Q: Which surface of the target does this binder cover, and what are we starting from? The target is an HTH dtxR-type domain-containing protein from Bacillota.

A: The binder, an antibody Fv, sits on a mostly helical surface with a short loop at its edge. Lysines make much of it positive, while serines, an asparagine, an isoleucine and a few glutamates add polar, greasy and negative spots. Everything said here about structure or binding is computed: the labels come from scoring predicted complexes, not from measurements.

Q: Here are the sequences. Residues are numbered sequentially along each chain, not by an antibody scheme.

Target: MLGISFSDKLMNISLTFFILLGGMNMATNESSENYLETILLLSRTLPVVRSVDVATELGFKKSSVSIAMKNLREKEYITVSDAGYISLTPAGKEVAEMIYERHELFTNWLISLGVDAKIAAEDACKMEHVISKESFDAIKKSILPLAN

Starting binder, VH and VL: VH: DVQLQESGPSLVKPSQTLSLTCSVTGDSDSDDFWSWIRKFPGNRLEYMGYVDDEEDTDYNPSLKSRISITRDTSKNQYYLDLNSVTTEDTATYYCANLPDDYWGQGTLVTVSA VL: DIVLTQSPATLSVTPGNSVSLSCRASQSVEDILHWYQQKSHESPRLLIKFADQPMSGIPSRFSGSGSGTDFTLSINSVETEDFGMYFCQQVFSLPFTFGGGTKLEIK

In silico complex, binder last:
């Protein structure tokens, strides 16, 4: 009886891991989410955003960023003008704002739990890309006050 | 759209420099990577490197001491120079603009005494 | 260097059947992986860019999937013009390496 229970638990853990990996793989990838968030943040401080600005901010090679921007353009997450100016589409902005919200929520939550601010920001960056919308919404609901 | 065409010698002696030209016609979009790729006997493909529209380059580390990729924007051409070739450099050489699926027809270069 | 391992090396198929070609990367390339077709005496032709985005004019029977390290090119109902070599390429980091190829041939 207990042996059957242990086997069921092992199978459930394996299935849960497979579902999480599958869900993560079927959504946007971490690199795309990082780029979209970076474009959002740069657009708040720069009059125009170009591939070189993104490469400088992230410390990435120019060729890698240029190829990634072509990928995002093909997926219709960004537009690029004839002058090379990058803008978020509605879909790209939705992803960028989602990631930014997760970053802020996790960072502030971890700080409130007593985590050092630097460690909290680093760990929030790791968490924001791998969690499902359903789990994030549940965590957000449990953390934020219900009163207006 | 872009069209690419390789030109240069089909036979080069060992220890010499292999020099090829890629002629480009048609519209060139921003942020393009003007690449050289070679295919060895046995169907192995090797990315050699690129030059971009700002004349910045980046090369396959395995070739870095021997390779130079340059361009002449006034002629709409870019070039491959591969120094100190050996018989192991025998391959079909392609110029390409990746990832936009513009490839030249390829030119077979044989390195032989 | 990121090594791309394609399997099988040769795939024999009767026209009308469906096949899947595998490309496995030695480390994550996310979705920055391309699939090419090369027929005899032709230049490579880009089929699928960024893992799953078909190029304009590519028949709908071709599709790509995967991310990270495991990628698949699927051909539903193979046609006689589909026979040839298939290569994957990662464009995630230099050098932009290719897989060793899969030869698709008539059974």
């Amino acid at each position: 009886m207990l042996g059957i229970s242990f086997s069921d638990k092992l199978m459930n853990i394996s299935l849960t891991f497979f579902i999480l990996l599958g869900g993560m793989n079927m959504a946007t990838n971490e690199s795309s989410e990082n780029y979209l968030e970076t474009i959002l943040l740069l657009s708040r401080t720069l009059p125009v955003v170009r591939s070189v600005d993104v490469a400088t901010e992230l410390g990435f090679k120019k060729s890698s960023v240029s190829i990634a921007m072509k990928n995002l353009r093909e997926k219709e997450y960004i537009t690029v003008s004839d002058a090379g100016y990058i803008s978020l589409t509605p879909a790209g902005k939705e992803v960028a704002e989602m990631i930014y919200e997760r970053h802020e929520l996790f960072t502030n939550w971890l700080i409130s739990l007593g985590v050092d601010a630097k460690i909290a920001a680093e760990d929030a960056c790791k968490m924001e890309h791998v969690i499902s919308k359903e789990s994030f919404d549940a965590i957000k609901k449990s953390i934020l006050p219900l009163a207006n | 759209d872009v069209q690419l065409q390789e030109s240069g010698p089909s036979l080069v002696k060992p220890s010499q420099t292999l020099s090829l030209t890629c002629s480009v016609t048609g519209d060139s979009d921003s942020d393009d990577f003007w690449s050289w790729i070679r295919k060895f006997p046995g169907n192995r493909l090797e990315y050699m490197g690129y030059v971009d529209d700002e004349e910045d380059t980046d090369y396959n580390p395995s070739l870095k001491s021997r390779i130079s990729i340059t361009r002449d924007t006034s002629k709409n051409q870019y070039y491959l120079d591969l120094n100190s070739v050996t018989t192991e450099d025998t391959a079909t050489y392609y110029c390409a603009n990746l990832p936009d699926d513009y490839w030249g027809q390829g030119t077979l270069v044989t390195v032989s005494a | 260097d990121i090594v791309l391992t394609q399997s099988p090396a040769t795939l024999s198929v009767t026209p009308g059947n469906s096949v899947s070609l595998s490309c496995r990367a030695s480390q994550s390339v996310e979705d920055i992986l391309h699939w090419y077709q090369q027929k005899s005496h032709e230049s490579p032709r880009l089929l699928i860019k960024f893992a799953d985005q078909p190029m304009s004019g590519i028949p709908s029977r071709f599709s790509g999937s995967g991310s990270g390290t495991d990628f698949t090119l699927s051909i539903n109902s193979v046609e006689t013009e589909d026979f040839g070599m298939y290569f994957c390429q990662q464009v995630f980091s230099l050098p932009f390496t290719f897989g060793g190829g899969t030869k698709l041939e008539i059974k």

What holds the starting complex together?

A: In VH, the CDR-H2 acids D52, E54 and D56 form salt bridges with target K62, and D58 does so with K61. F33 and Y50 pack on S63, and P99 packs on K70. In VL, D31 pairs with K75 and hydrogen-bonds to N71, K49 pairs with E74, and F50, V91 and F96 all pack on I67. This design is the first parent. Each step is compared with the parent of the moment, which changes only when a step beats it.

Q: The first step is VL K49Y/F50N. What is at stake?

A: K49 is a framework residue in a salt bridge with target E74. Its neighbour F50, in CDR-L2, packs on I67 and N71. With both replaced, the modelled interface deteriorates, and the parent stays. The new side chains have no reliable placement, so their contacts can't be read. The pair gives up a positive charge facing E74 and an aromatic ring on I67, and either loss could matter; this step can't separate them.

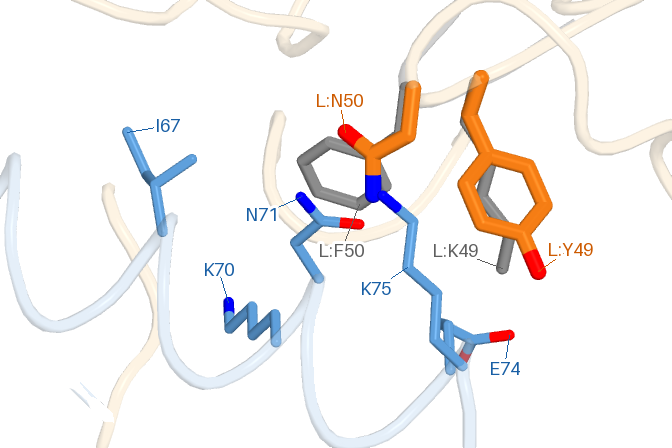
VL K49Y/F50N laid onto the parent's pose, with the old side chains gray, the new ones orange and target residues I67, K70, N71, E74 and K75 blue. Dashes in these pictures mark polar contacts in a single prediction; the text follows the consensus of the predictions, so the two can differ.

Q: Next, VL D31Y, in CDR-L1.

A: D31 does two jobs in the parent: a salt bridge with target K75 and a hydrogen bond to N71. The predicted effect of the substitution is strongly negative, so D31 is kept. Y31 isn't placed with confidence. The likely reason is charge, since tyrosine is neutral and can't pair with K75.

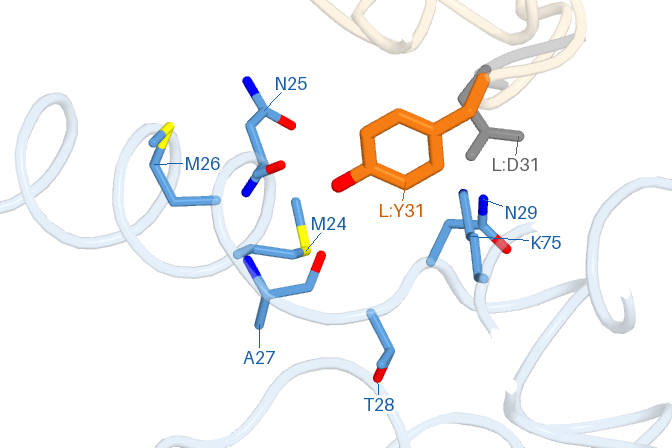
VL D31Y laid onto the parent's pose, with target residues M24, N25, M26, A27, T28, N29 and K75.

Q: Then VL F50P, which changes CDR-L2 alone.

A: F50 lays its ring against I67 and N71. The proline variant is far inferior by the score, and the parent is unchanged. The model offers no dependable position for P50. Proline is smaller and has no aromatic ring, so it probably can't cover the same greasy area.

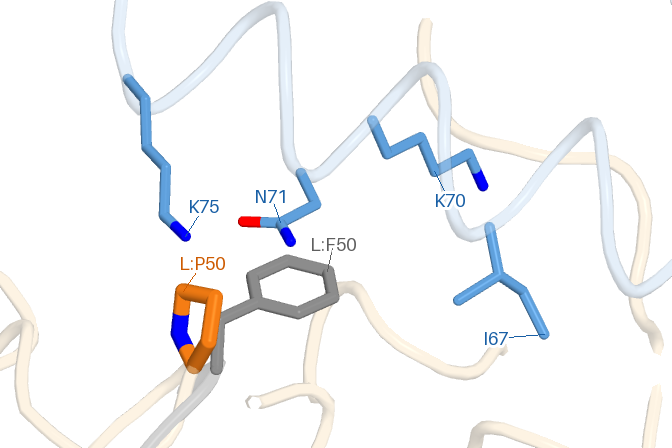
VL F50P laid onto the parent's pose, with target residues I67, K70, N71 and K75.

Q: The following step touches both chains: VH D58N/VL F50G.

A: VH D58, in CDR-H2, forms a salt bridge with target K61, and VL F50 is the ring on I67 and N71. Predicted affinity decreases sharply, and neither substitution is carried forward. Neither new residue has a trustworthy pose. Asparagine has no charge to offer K61 and glycine has no side chain to pack, so both changes may contribute, in unknown shares.

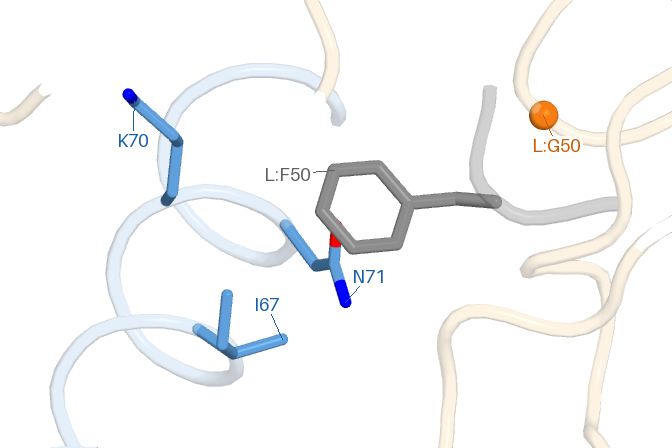
VL F50G from the VH D58N/VL F50G step, with target residues I67, K70 and N71.

Q: Now VH E54D, which shortens an acid in CDR-H2.

A: E54 forms a salt bridge with target K62, alongside D52 and D56. Here the modelled interface improves, and E54D joins the parent. D54 keeps the salt bridge with K62. In VL, L94 now packs on K61 and F96 on S63. Keeping the negative charge fits the result, but the contacts don't show why the shorter acid should be better.

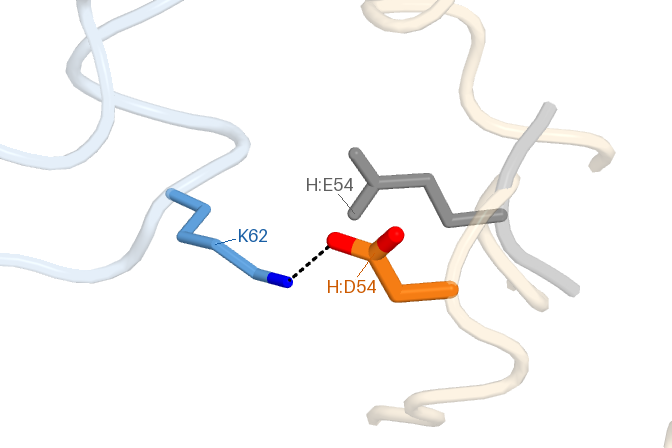
VH E54D, with target residue K62.

Q: On the new parent, VL K49Y comes by itself.

A: K49 packs on target E74 and forms a salt bridge with it, although another positive charge, K70, is close by. Alone, the substitution is predicted to impair binding severely, and K49 stays. The model doesn't settle on a position for Y49. A neutral tyrosine can't replace the charge pairing with E74, which is the simplest explanation.

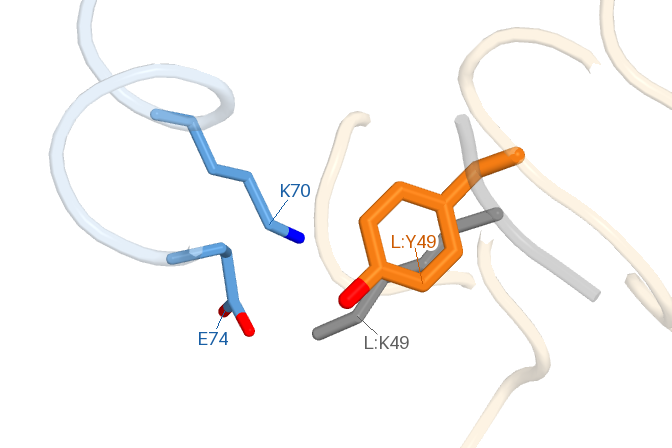
VL K49Y, with target residues K70 and E74.

Q: VL D31E keeps the acid at position 31 but lengthens it.

A: D31 is still paired with K75 and hydrogen-bonded to N71. Predicted binding is essentially unchanged, so the parent keeps D31. E31 retains both of those interactions, adds a hydrogen bond to N29, and packs on N71 and K75. The retained negative charge probably accounts for the tolerance, and the extra contacts bring no visible gain.

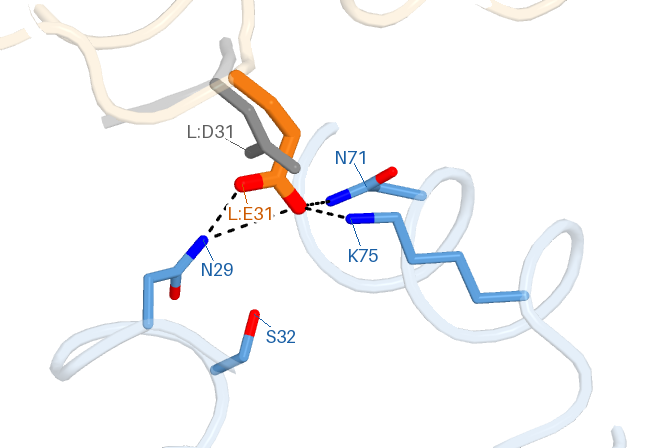
VL D31E, with target residues N29, S32, N71 and K75.

Q: The next pair is VH D31N/VL F50S.

A: VH D31, in CDR-H1, is only marginally in contact with target S66. VL F50 packs on I67, K70 and N71. The pair is inferior by the score, and the parent stands. The binder shifts on the target. N31 forms a hydrogen bond through its backbone to K70, but S50 holds no stable contact. VH F33 moves from K62 and S63 to I67, and VH D52 loses its salt bridge with K62. Losing the ring at VL 50 is a plausible cause, though the pair doesn't isolate it.

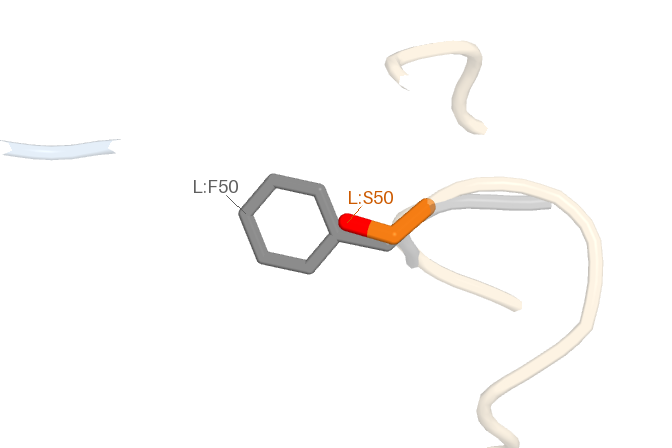
VL F50S from the VH D31N/VL F50S step, with the old binder laid onto the new pose and no target residue close enough to draw.

Q: VL D31K reverses the charge at position 31.

A: The residue being replaced pairs with K75 and hydrogen-bonds to N71. Predicted affinity drops steeply, and D31 remains. K31 has no dependable pose. A lysine here would probably be repelled by K75, where the aspartate is attracted.

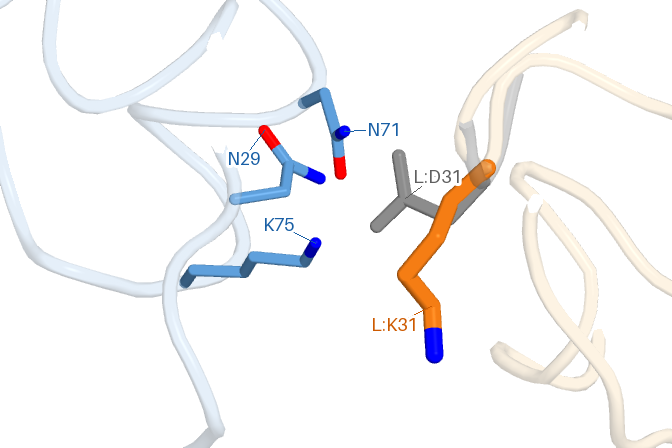
VL D31K laid onto the parent's pose, with target residues N29, N71 and K75.

Q: VL V91L adds a little bulk in CDR-L3.

A: V91 packs on target I67. The predicted effect is positive, and L91 enters the parent. L91 still packs on I67. Around it, VL F50 now also packs on target E74, and VL F92 on target E30. VL E30 shifts its hydrogen bond from the backbone of S31 to that of S32, while VH D100 loses a salt bridge with K70. Leucine's larger greasy side chain may suit I67 better, although the contacts changing elsewhere blur the cause.

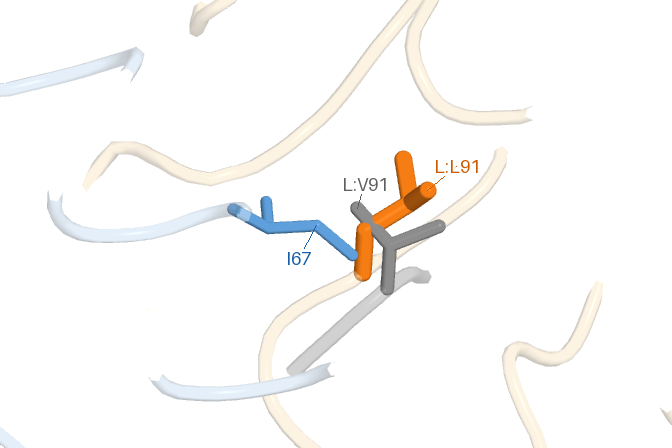
VL V91L, with target residue I67.

Q: Another two-chain step follows: VH Y50L/VL I32Y.

A: VH Y50, in CDR-H2, packs on target S63 and hydrogen-bonds to it. VL I32, in CDR-L1, packs on A68. Together the substitutions are superior by the score, and both are carried forward. L50 still packs on S63 but has lost the hydrogen bond. Y32 reaches I67 and N71 as well as A68. The broader contact of the larger tyrosine is a reasonable explanation, but the two changes were never scored apart.

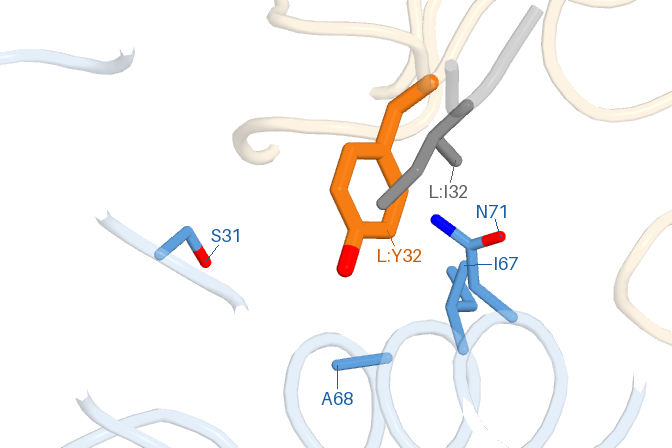
VL I32Y from the VH Y50L/VL I32Y step, with target residues S31, I67, A68 and N71.

Q: Next is VL F50E, an acid in place of the ring.

A: In the current parent, F50 packs on I67, K70 and N71. The modelled interface becomes much worse, and F50 stays. E50 does gain a salt bridge with K75, but it also lies near the like-charged E74. The pose shifts: VH F33 leaves S63, VL D31 loses its hydrogen bond to N71, and VL Y32 no longer packs on I67. One new charge pair apparently doesn't make up for the lost greasy contact.

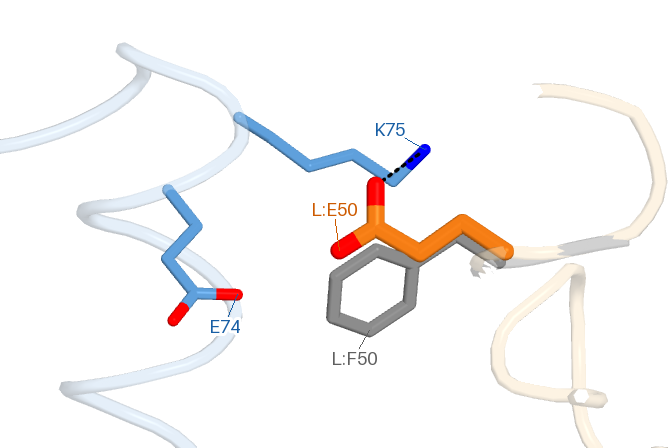
VL F50E, with the old binder laid onto the new pose and target residues E74 and K75.

Q: Then VH F33Y/VL D31K.

A: VH F33, in CDR-H1, packs on K62, S63 and S66. VL D31 holds K75 and N71. Binding is predicted to be heavily impaired, and the parent is unchanged. Y33 keeps all of F33's packing and adds a hydrogen bond to the backbone of K62, whereas K31 has no stable contact. That points towards the charge reversal at VL 31, which also does badly alone on an earlier parent. F33Y itself remains unjudged.

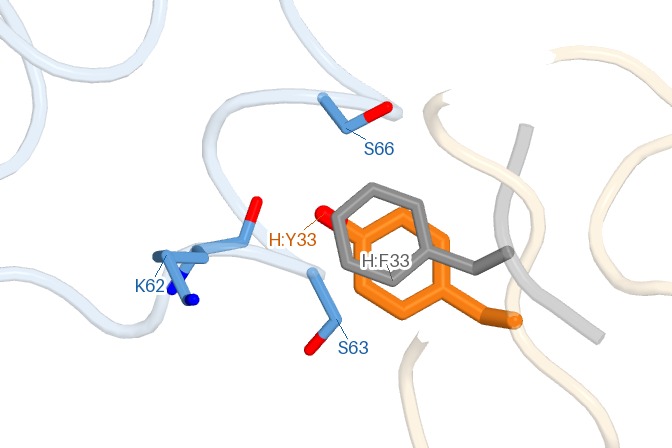
VH F33Y from the VH F33Y/VL D31K step, with target residues K62, S63 and S66.

Q: F33Y returns with a different partner: VH F33Y/VL Y32W.

A: F33 has the same packing as before, and VL Y32 lies on I67, A68 and N71. This pair, too, is far inferior by the score, and it is dropped. The binder shifts. Y33 packs on S66, I67 and K70 and hydrogen-bonds to the backbone of S66. W32 packs on A68, N71 and L72 but not I67, while VL D31 loses N71 and VL F50 leaves I67 and K70. The bulkier tryptophan may disturb the fit, but the pair leaves the blame open.

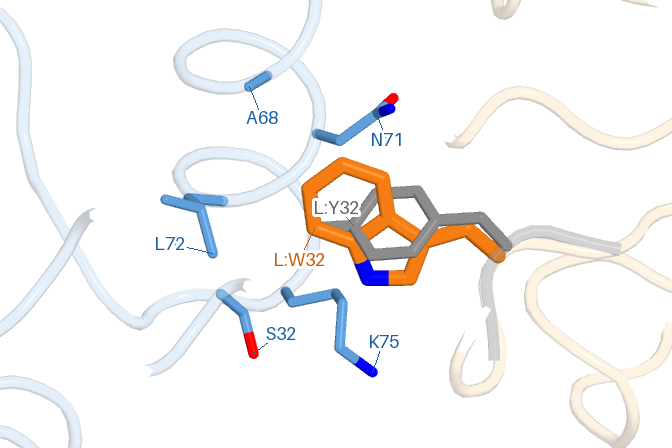
VL Y32W from the VH F33Y/VL Y32W step, with the old binder laid onto the new pose and target residues S32, A68, N71, L72 and K75.

Q: The next step is VH L50K/VL D31W.

A: L50 packs on S63, and VL D31 still holds K75 and N71. The predicted effect is strongly negative, so both originals stay. Neither K50 nor W31 is placed reliably. Both substitutions make the binder more positive on a lysine-rich surface, which probably hurts, though their shares are unknown.

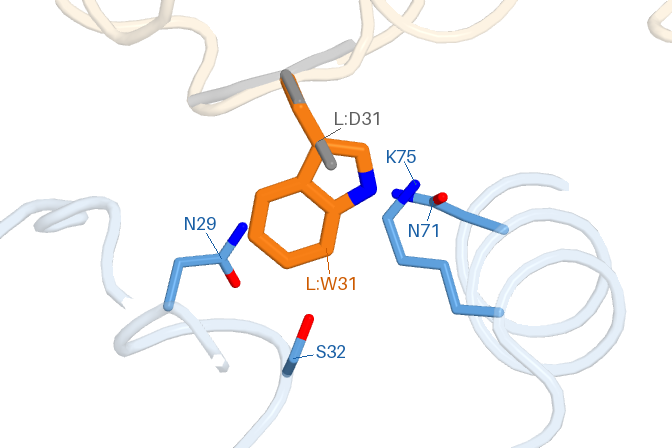
VL D31W from the VH L50K/VL D31W step, laid onto the parent's pose, with target residues N29, S32, N71 and K75.

Q: VL D31Y comes up again, now on the improved parent.

A: D31's salt bridge with K75 and hydrogen bond to N71 are both intact in this parent. The modelled interface deteriorates, though less drastically than when the same substitution is made on the starting design. D31 is retained. Y31 finds no lasting contact with the target, which again fits the loss of a negative charge facing K75.

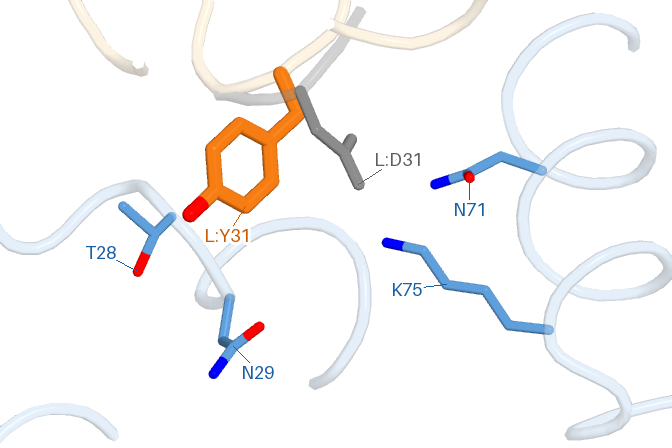
VL D31Y on the later parent, with target residues T28, N29, N71 and K75.

Q: And VL Q53K, in CDR-L2?

A: Q53 sits at the margin, just within reach of target E74 and K75. Predicted affinity falls severely, and Q53 stays. K53 makes no steady contact, and the pose shifts. VL E30 and Y32 gain hydrogen bonds to S32, but VH F33 loses S63, VL D31 loses N71 and VL Y32 loses I67. Extra positive charge near K75 may be unwelcome, but the contacts don't settle why the effect is so large.

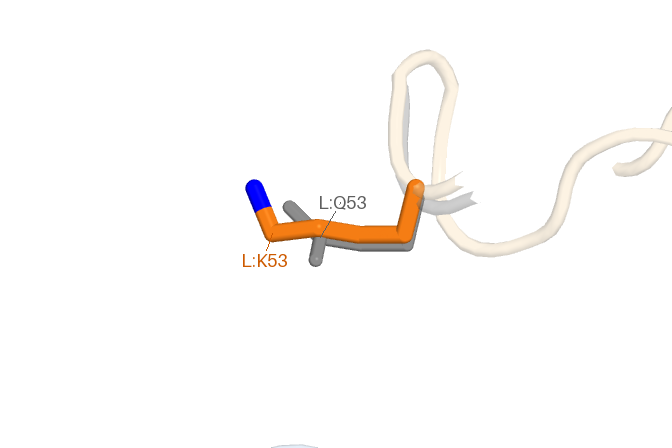
VL Q53K, with the old binder laid onto the new pose and no target residue close enough to draw.

Q: Which design is the overall best, then?

A: It is the parent carrying VH E54D and Y50L with VL V91L and I32Y. It is predicted to be far superior to the starting design, and its modelled interface is confident. Whether it really binds is unknown.

Final binder, VH and VL: VH: DVQLQESGPSLVKPSQTLSLTCSVTGDSDSDDFWSWIRKFPGNRLEYMGLVDDDEDTDYNPSLKSRISITRDTSKNQYYLDLNSVTTEDTATYYCANLPDDYWGQGTLVTVSA VL: DIVLTQSPATLSVTPGNSVSLSCRASQSVEDYLHWYQQKSHESPRLLIKFADQPMSGIPSRFSGSGSGTDFTLSINSVETEDFGMYFCQQLFSLPFTFGGGTKLEIK

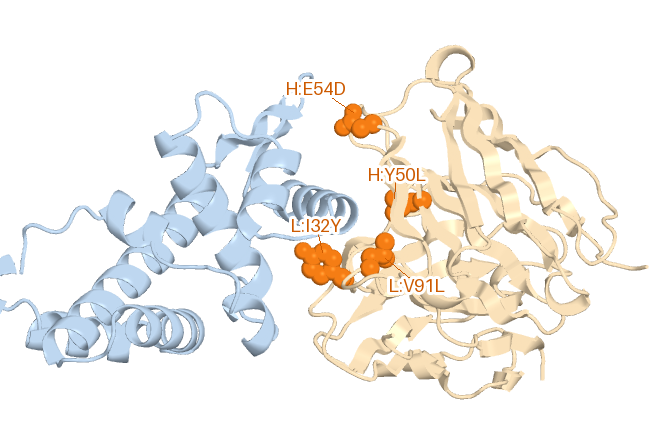
The whole final complex, with the target pale blue, the binder pale orange and the side chains that differ from the start shown as orange spheres.

Q: What does this target want from a binder?

A: The predictions favor negative charge facing the lysines. In VH CDR-H2, D52, D54 and D56 pair with K62, and D58 with K61. Aspartate scores better than glutamate at 54. D52 and D56 are never varied, and D58N appears only beside a harmful-looking VL change, so their individual worth is inferred from contacts. At VL 31, an acid is the clear preference: aspartate and glutamate score alike, while tyrosine and lysine each fail alone and tryptophan fails in a pair.

VL 49 is the counterpart, where a lysine answers E74 and tyrosine is a poor replacement. VL 50 calls for a large aromatic side chain over I67, K70 and N71. Proline and glutamate fail there alone, and asparagine, glycine and serine fail in pairs.

Around I67, leucine at VL 91 is favored over valine. Tyrosine at VL 32 and leucine at VH 50 are favored as a pair, with the credit unresolved. Tryptophan at VL 32 and lysine at VH 50 appear only in losing pairs, so they are cautions, not verdicts. The same goes for tyrosine at VH 33, where phenylalanine packs on K62, S63 and S66.

What to avoid, by these predictions, is added positive charge near K75, as at VL 31 or 53, and the loss of the ring at VL 50. A new contact is not enough by itself: several losing variants gain hydrogen bonds or a salt bridge while the rest of the interface slips.